Q: What chemical problem does a binder face on this XRE-family helix-turn-helix transcriptional regulator from Neobacillus?

A: It must cover hydrophobic side chains on helices and loops while accommodating the charges and backbone groups around them, which are costly to bury without partners. The structures and binding outcomes here are all predictions, with no measurements behind them.

Q: The target is: MTEAKKDTYIGTGLRRLRKERGWTQEELAGKSKLEPRTIQKLESNENTPTLNTICSLAESFEMEHWEFLKNIKDEMVYRYAEKKHPKS

The starting minibinder, 66 residues long, is: DDDDDDRDRRERNRAIREVFEALLRKFKREVKRARKKANSKESRKHVKRQVKVLMKFIRFIEEAFQ

Structure prediction before any mutation:
Amino acid sequence: MTEAKKDTYIGTGLRRLRKERGWTQEELAGKSKLEPRTIQKLESNENTPTLNTICSLAESFEMEHWEFLKNIKDEMVYRYAEKKHPKS
Amino acid sequence: DDDDDDRDRRERNRAIREVFEALLRKFKREVKRARKKANSKESRKHVKRQVKVLMKFIRFIEEAFQ
């Protein structure tokens, strides 16, 4: 059963970065030397990445590890702000 | 008013920081395991690199969530 967990927005940030580059999940998997299923599970927030996985992803985006994580954090901030503006 | 903005920012930062701190704890365990298994020059060098990444991660958390 899939769950929309706020504490796992990391996958959403990864998806945003991938789409900004115009990459498919298969293309990112190839660049990062990961399986496409690994990318899929990370983006759906089913799995938490390992340190090695974070390093591989950051390298694929040509970013330093902290820069990559900052981009993920910025997406989480954006999503959190959307929830603070309810319509009611 | 202005106090609500500060409270919202602090709540947001706390929630997001918790996510990254949980990830940091997981990474610390991974490095600890890798250090115990390191028995060659190459594996020890790899663990040293991982430790440097952890230290940068810690700094990132401290700076991003003031």

How do they meet?

A: Through two binder helices. On the first, Phe20 and Phe27 cover hydrophobic patches, and Glu30 hydrogen-bonds to the backbone of target Leu51. On the second, Phe57 and Phe60 rest against target Leu69.

Q: Does leucine in place of the binder's Asp4 improve binding?

A: Yes, predicted binding goes up. This loop aspartate has no steady partner, whereas leucine reaches target Tyr80 and Ala81. That nonpolar contact probably outweighs the lost salt bridge between binder Glu11 and target Lys84. This becomes the working design.

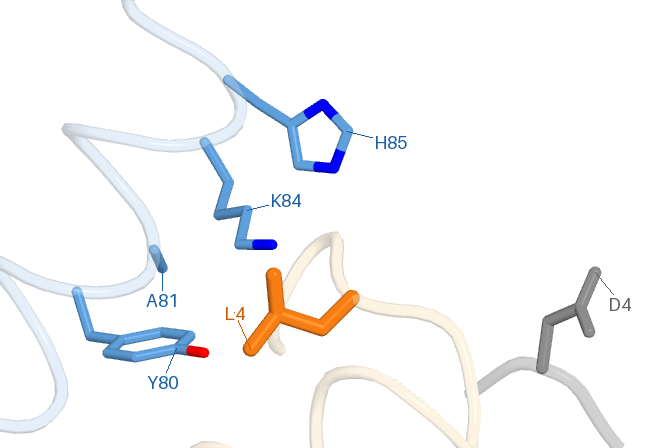
Leucine in place of Asp4 near target Tyr80 and Ala81, with the old binder overlaid on the new pose, the old side chain gray, the new orange and target residues blue. Dashes in these pictures mark polar contacts in a single prediction; the discussion ignores those that don't recur across predictions.

Q: Methionine in place of Arg12, tyrosine of Phe27, isoleucine of Val53 and aspartate of Phe65: gain, loss or wash?

A: A predicted loss. Tyr27 gains a hydrogen bond to the backbone of target Pro49, but binder Lys26 loses its own. Positions 53 and 65 give up target Cys55 and Lys73, respectively, so reduced packing may be responsible.

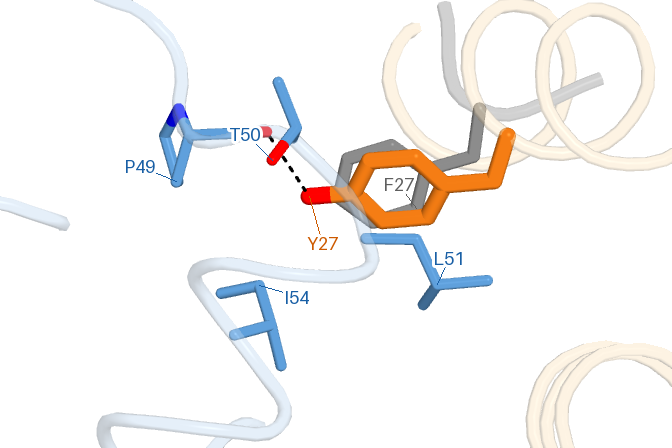
Tyrosine in place of Phe27, beside target Pro49, Thr50 and Leu51.

Q: Is the variant with leucine in place of both Phe20 and Phe57, and methionine in place of Gln50, a better binder?

A: Yes, it is predicted to be better, and all three carry forward. Met50 keeps target Leu51 but drops the hydrogen bond to Asn52, Leu57 keeps target Leu69, and Leu20 sheds most of the ring's contacts. The pose shifts, so the helices may sit more comfortably, though the contacts alone don't explain the gain.

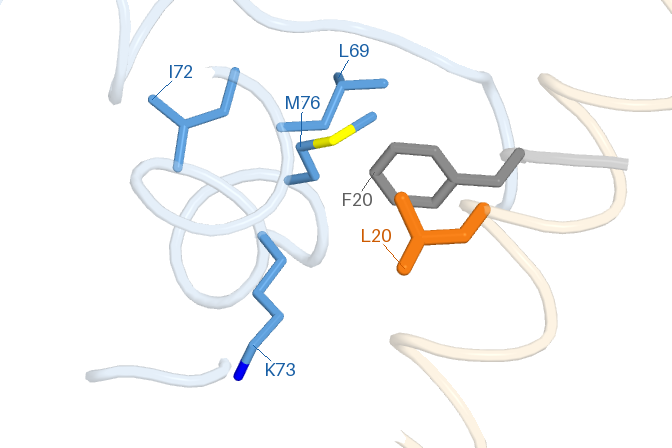
Leucine in place of Phe20, near target Leu69, Lys73 and Met76.

Q: Would leucine in place of Val19, valine of Ala22, and tyrosine of both Glu30 and Phe60 loosen the hold?

A: Yes, the modelled hold loosens greatly, and no reliable pose emerges. Larger side chains might crowd target Thr8, or tyrosine might break Glu30's backbone bond.

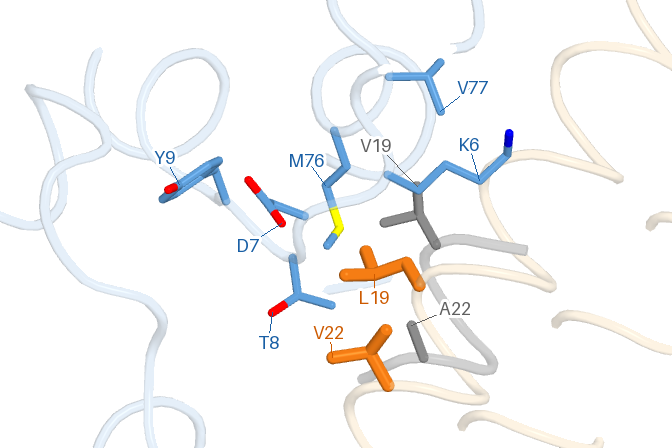
Leucine in place of Val19 and valine of Ala22, overlaid on the earlier pose near target Thr8 and Met76.

Q: Does phenylalanine in place of Asp8, with leucine in place of Lys56 and tyrosine of Phe60, improve binding?

A: No, it is predicted to bind worse. Leu56 cannot keep lysine's salt bridge to target Glu64, Tyr60 loses target Trp66, and Phe8 finds no lasting partner. Either loss could contribute.

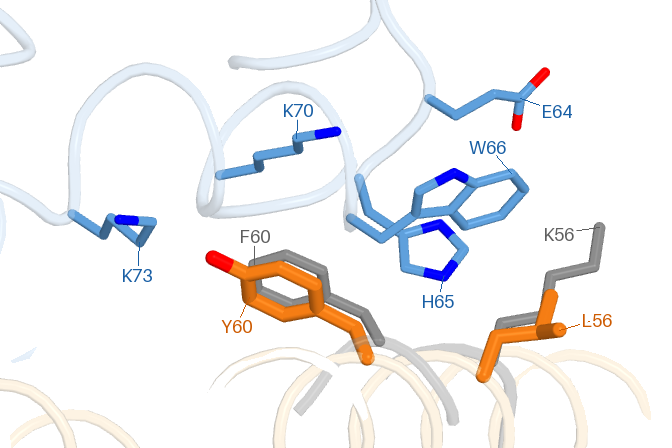
Tyrosine in place of Phe60 and leucine of Lys56, near target Glu64, Trp66 and Lys70.

Q: Isoleucine in place of Leu57: gain, loss or wash?

A: A large predicted loss. Leucine reaches from the second helix to target Leu69, while the isoleucine variant cannot be placed with confidence. The two are isomers, so shape is the likely cause: isoleucine branches next to the backbone, where a helix leaves little room.

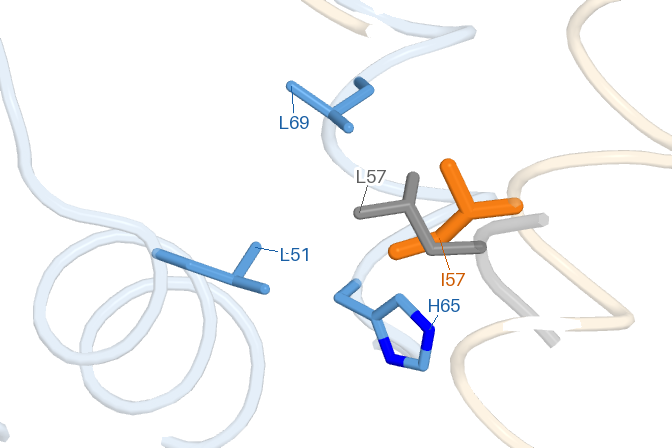
Isoleucine in place of Leu57, with target Leu51, His65 and Leu69.

Q: Is the variant with alanine in place of Glu18, arginine of Lys26, glutamine of Glu30 and asparagine of Val53 better than the working design?

A: No, they are on par in the predictions, so the working design stays. Gln30 preserves the bond to target Leu51's backbone, suggesting that reach and hydrogen bonding matter more there than charge. Asn53 still meets target Cys55 and His65.

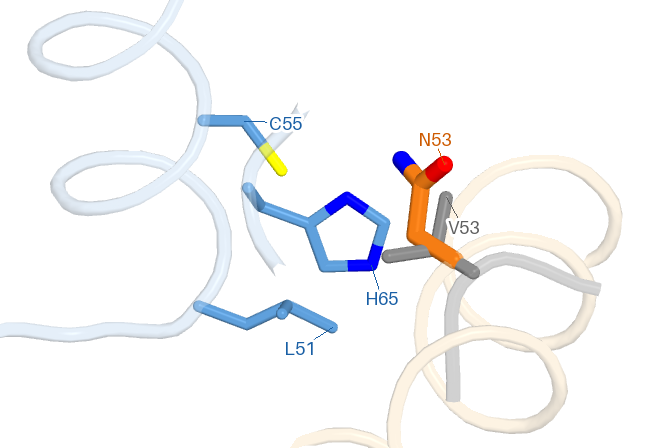
Asparagine in place of Val53, near target Cys55 and His65.

Q: Would leucine in place of Ile16, serine of Val19, tyrosine of Phe27 and asparagine of Glu30 loosen the hold?

A: Yes, the predicted hold weakens sharply. All four original residues touch the target from the first helix, and without a trustworthy pose the damage cannot be traced to any one.

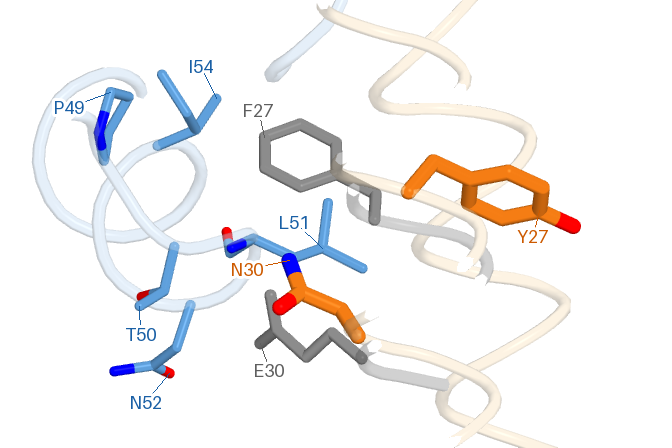
Tyrosine in place of Phe27 and asparagine of Glu30, overlaid on the earlier pose near target Thr50 and Leu51.

Q: Does proline in place of Glu30 improve binding?

A: No, computed binding is far worse, with no dependable pose. Proline cannot reproduce glutamate's bond to target Leu51 and, lacking an amide hydrogen, probably distorts the helix too.

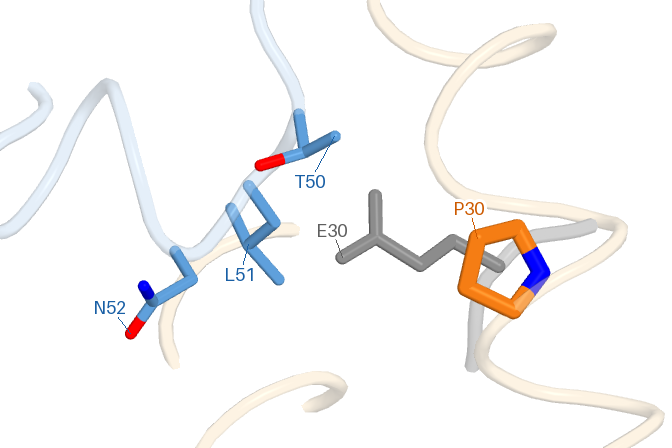
Proline in place of Glu30, overlaid on the earlier pose near target Thr50, Leu51 and Asn52.

Q: Glutamate in place of Arg12, aspartate of Glu30 and glycine of Leu57: gain, loss or wash?

A: A heavy predicted loss. In a shifted pose, position 12 loses its salt bridge to target Asp74, and the shorter Asp30 keeps its backbone bond but leaves target Thr50. Gly57 abandons target Leu69 and may also destabilize its helix.

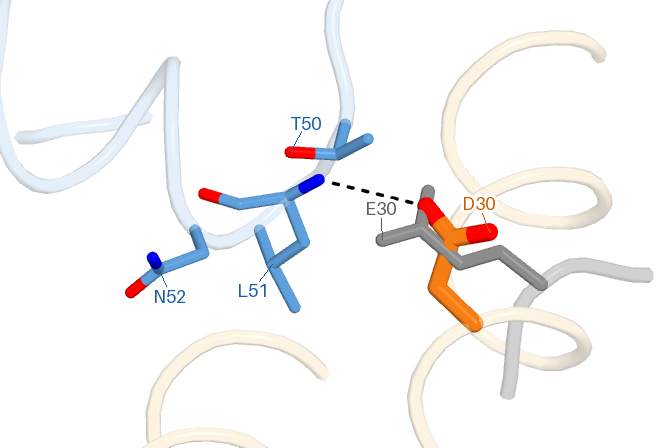
Aspartate in place of Glu30, beside target Thr50 and Leu51.

Q: Is the variant with arginine in place of Glu18, phenylalanine of Leu57 and isoleucine of Phe60 a better binder?

A: No, it is predicted to be much poorer. Positions 57 and 60 keep their partners, and 18 still has none. The pose shifts and binder Phe27 loses target Ile54, but the contacts hardly explain so large a drop.

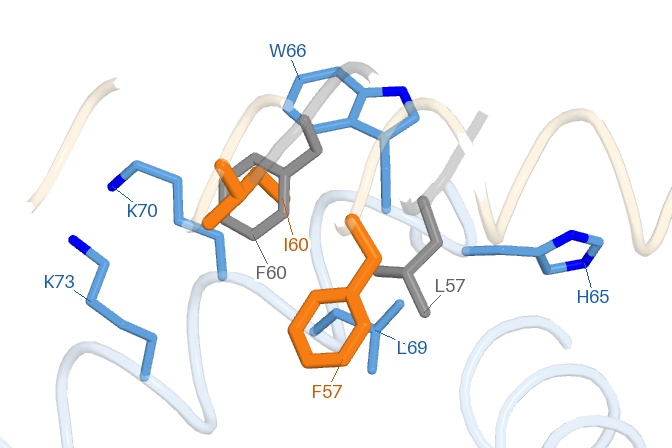
Isoleucine in place of Phe60 and phenylalanine of Leu57, near target Trp66, Leu69 and Lys70.

Q: Would valine in place of both Arg12 and Ile16, glutamate of Val19 and alanine of Val51 loosen the hold?

A: No, the modelled hold tightens, and all four join the working design. Where Val19 only packs, Glu19 also hydrogen-bonds to target Thr8, Tyr80 and the Tyr9 backbone. As the pose shifts, Val12 gives up arginine's salt bridge and nestles against target Val77, Tyr80 and Ala81, with Val16 alongside. Ala51 makes no steady contact. The new bonds and compact packing plausibly both help.

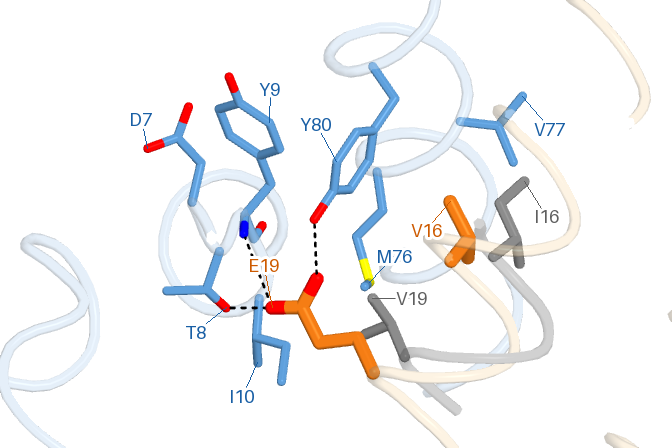
Glutamate in place of Val19 and valine of Ile16, near target Thr8, Tyr9, Met76 and Tyr80.

Q: Does alanine in place of Met50 improve binding?

A: No, predicted binding falls steeply, leaving no credible pose. Methionine extends from the second helix over target Leu51 and Asn52, and a methyl group is presumably too short to cover them.

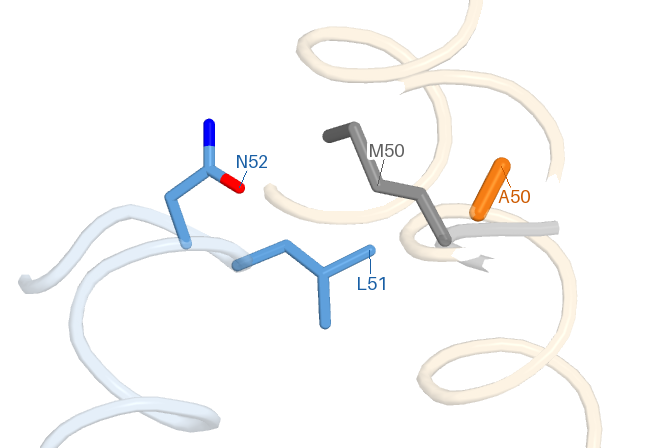
Alanine in place of Met50, overlaid on the earlier pose near target Leu51 and Asn52.

Q: Arginine in place of both Lys36 and Ile58, and isoleucine of Val53: gain, loss or wash?

A: A predicted wash, and none is kept. Positions 36 and 58 have no steady target contact either way, and Ile53 meets target Cys55 and His65 as valine does.

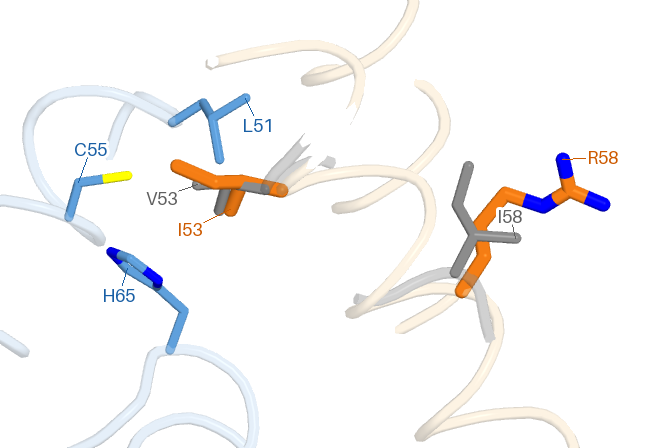
Isoleucine in place of Val53 and arginine of Ile58, with target Cys55 and His65.

Q: Is the variant with arginine in place of Leu4, isoleucine of Leu23 and leucine of Glu30 a better binder?

A: No, it is expected to be far poorer, and its placement is uncertain. Leucine cannot make Glu30's hydrogen bonds to target Leu51 and Asn52, though disturbed packing at binder positions 4 and 23 could also matter.

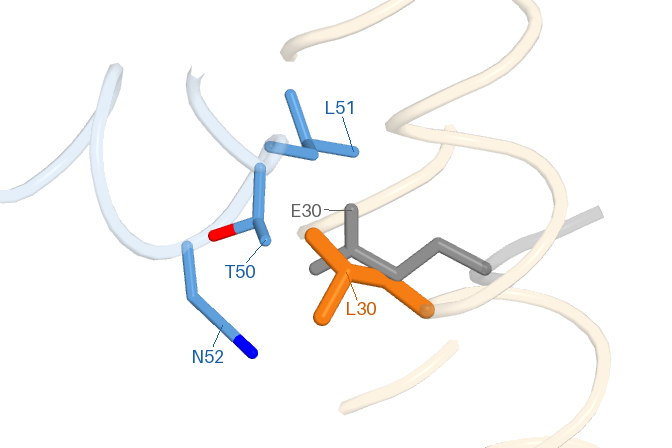
Leucine in place of Glu30, overlaid on the earlier pose near target Leu51 and Asn52.

Q: Would alanine in place of Glu19, glutamate of Val31, phenylalanine of Leu54 and leucine of Phe60 loosen the hold?

A: Yes, the computed hold is far looser. Ala19 loses glutamate's whole hydrogen-bond network, and Leu60 no longer reaches target Trp66. These seem likelier causes than binder positions 31 and 54, which scarcely meet the target.

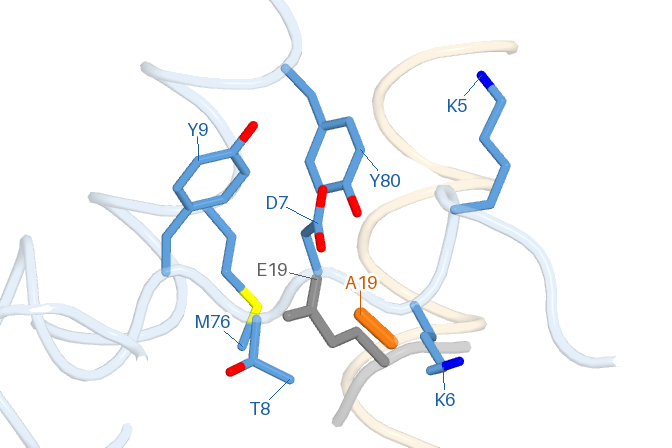
Alanine in place of Glu19, near target Thr8, Tyr9 and Tyr80.

Q: Does valine in place of Leu4, with serine in place of Val12, leucine of Phe27 and tyrosine of Phe65, improve binding?

A: No, predicted binding is much worse. Positions 27 and 65 keep their partners, but the pose shifts and both Val4 and Ser12 disengage. Lost nonpolar contact around target Ala81 is a plausible cause.

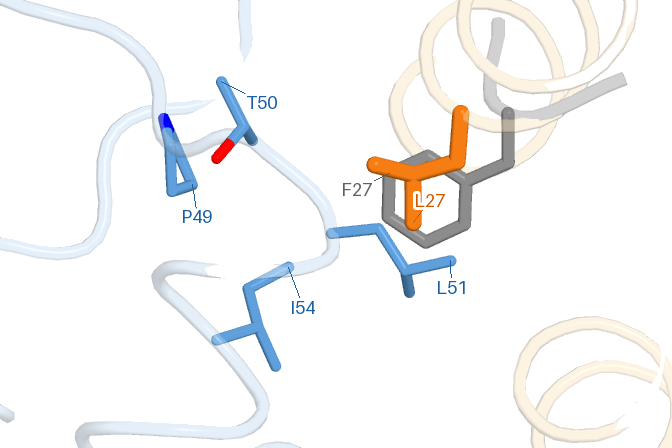
Leucine in place of Phe27 near target Leu51 and Ile54, with the old binder overlaid on the new pose.

Q: Which design is best overall?

A: This one, predicted to bind far better than the start: DDDLDDRDRREVNRAVREELEALLRKFKREVKRARKKANSKESRKHVKRMAKVLMKLIRFIEEAFQ

It carries Leu4, Val12, Val16, Glu19, Leu20, Met50, Ala51 and Leu57.

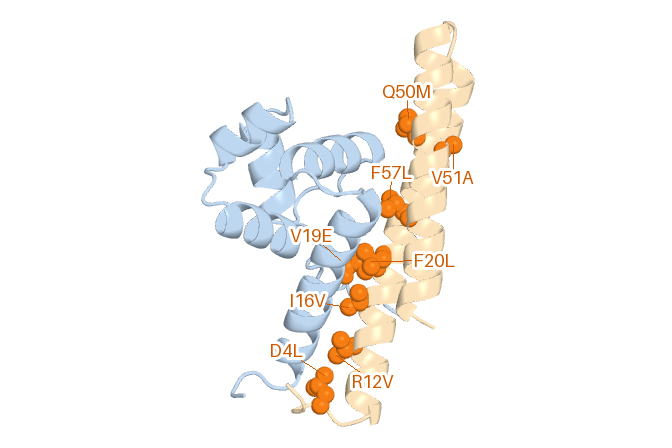
The final complex, with the target pale blue, the binder pale orange and side chains that differ from the start as orange spheres.

Q: What does this target want from a binder?

A: The predictions favor nonpolar side chains at binder positions 4, 12 and 16, against the target helix bearing Tyr80 and Ala81. They also favor keeping Phe27 and a long Met50 on target Leu51, and Leu57 and Phe60 on target Trp66 and Leu69. Where the target offers backbone groups, they favor long hydrogen-bond acceptors: glutamate at binder position 19, and glutamate or perhaps glutamine at 30.

The clearest things to avoid are proline at 30, alanine at 50 and isoleucine at 57. Those and the benefit of Leu4 rest on single substitutions, while the other preferences are inferred from grouped changes and contacts.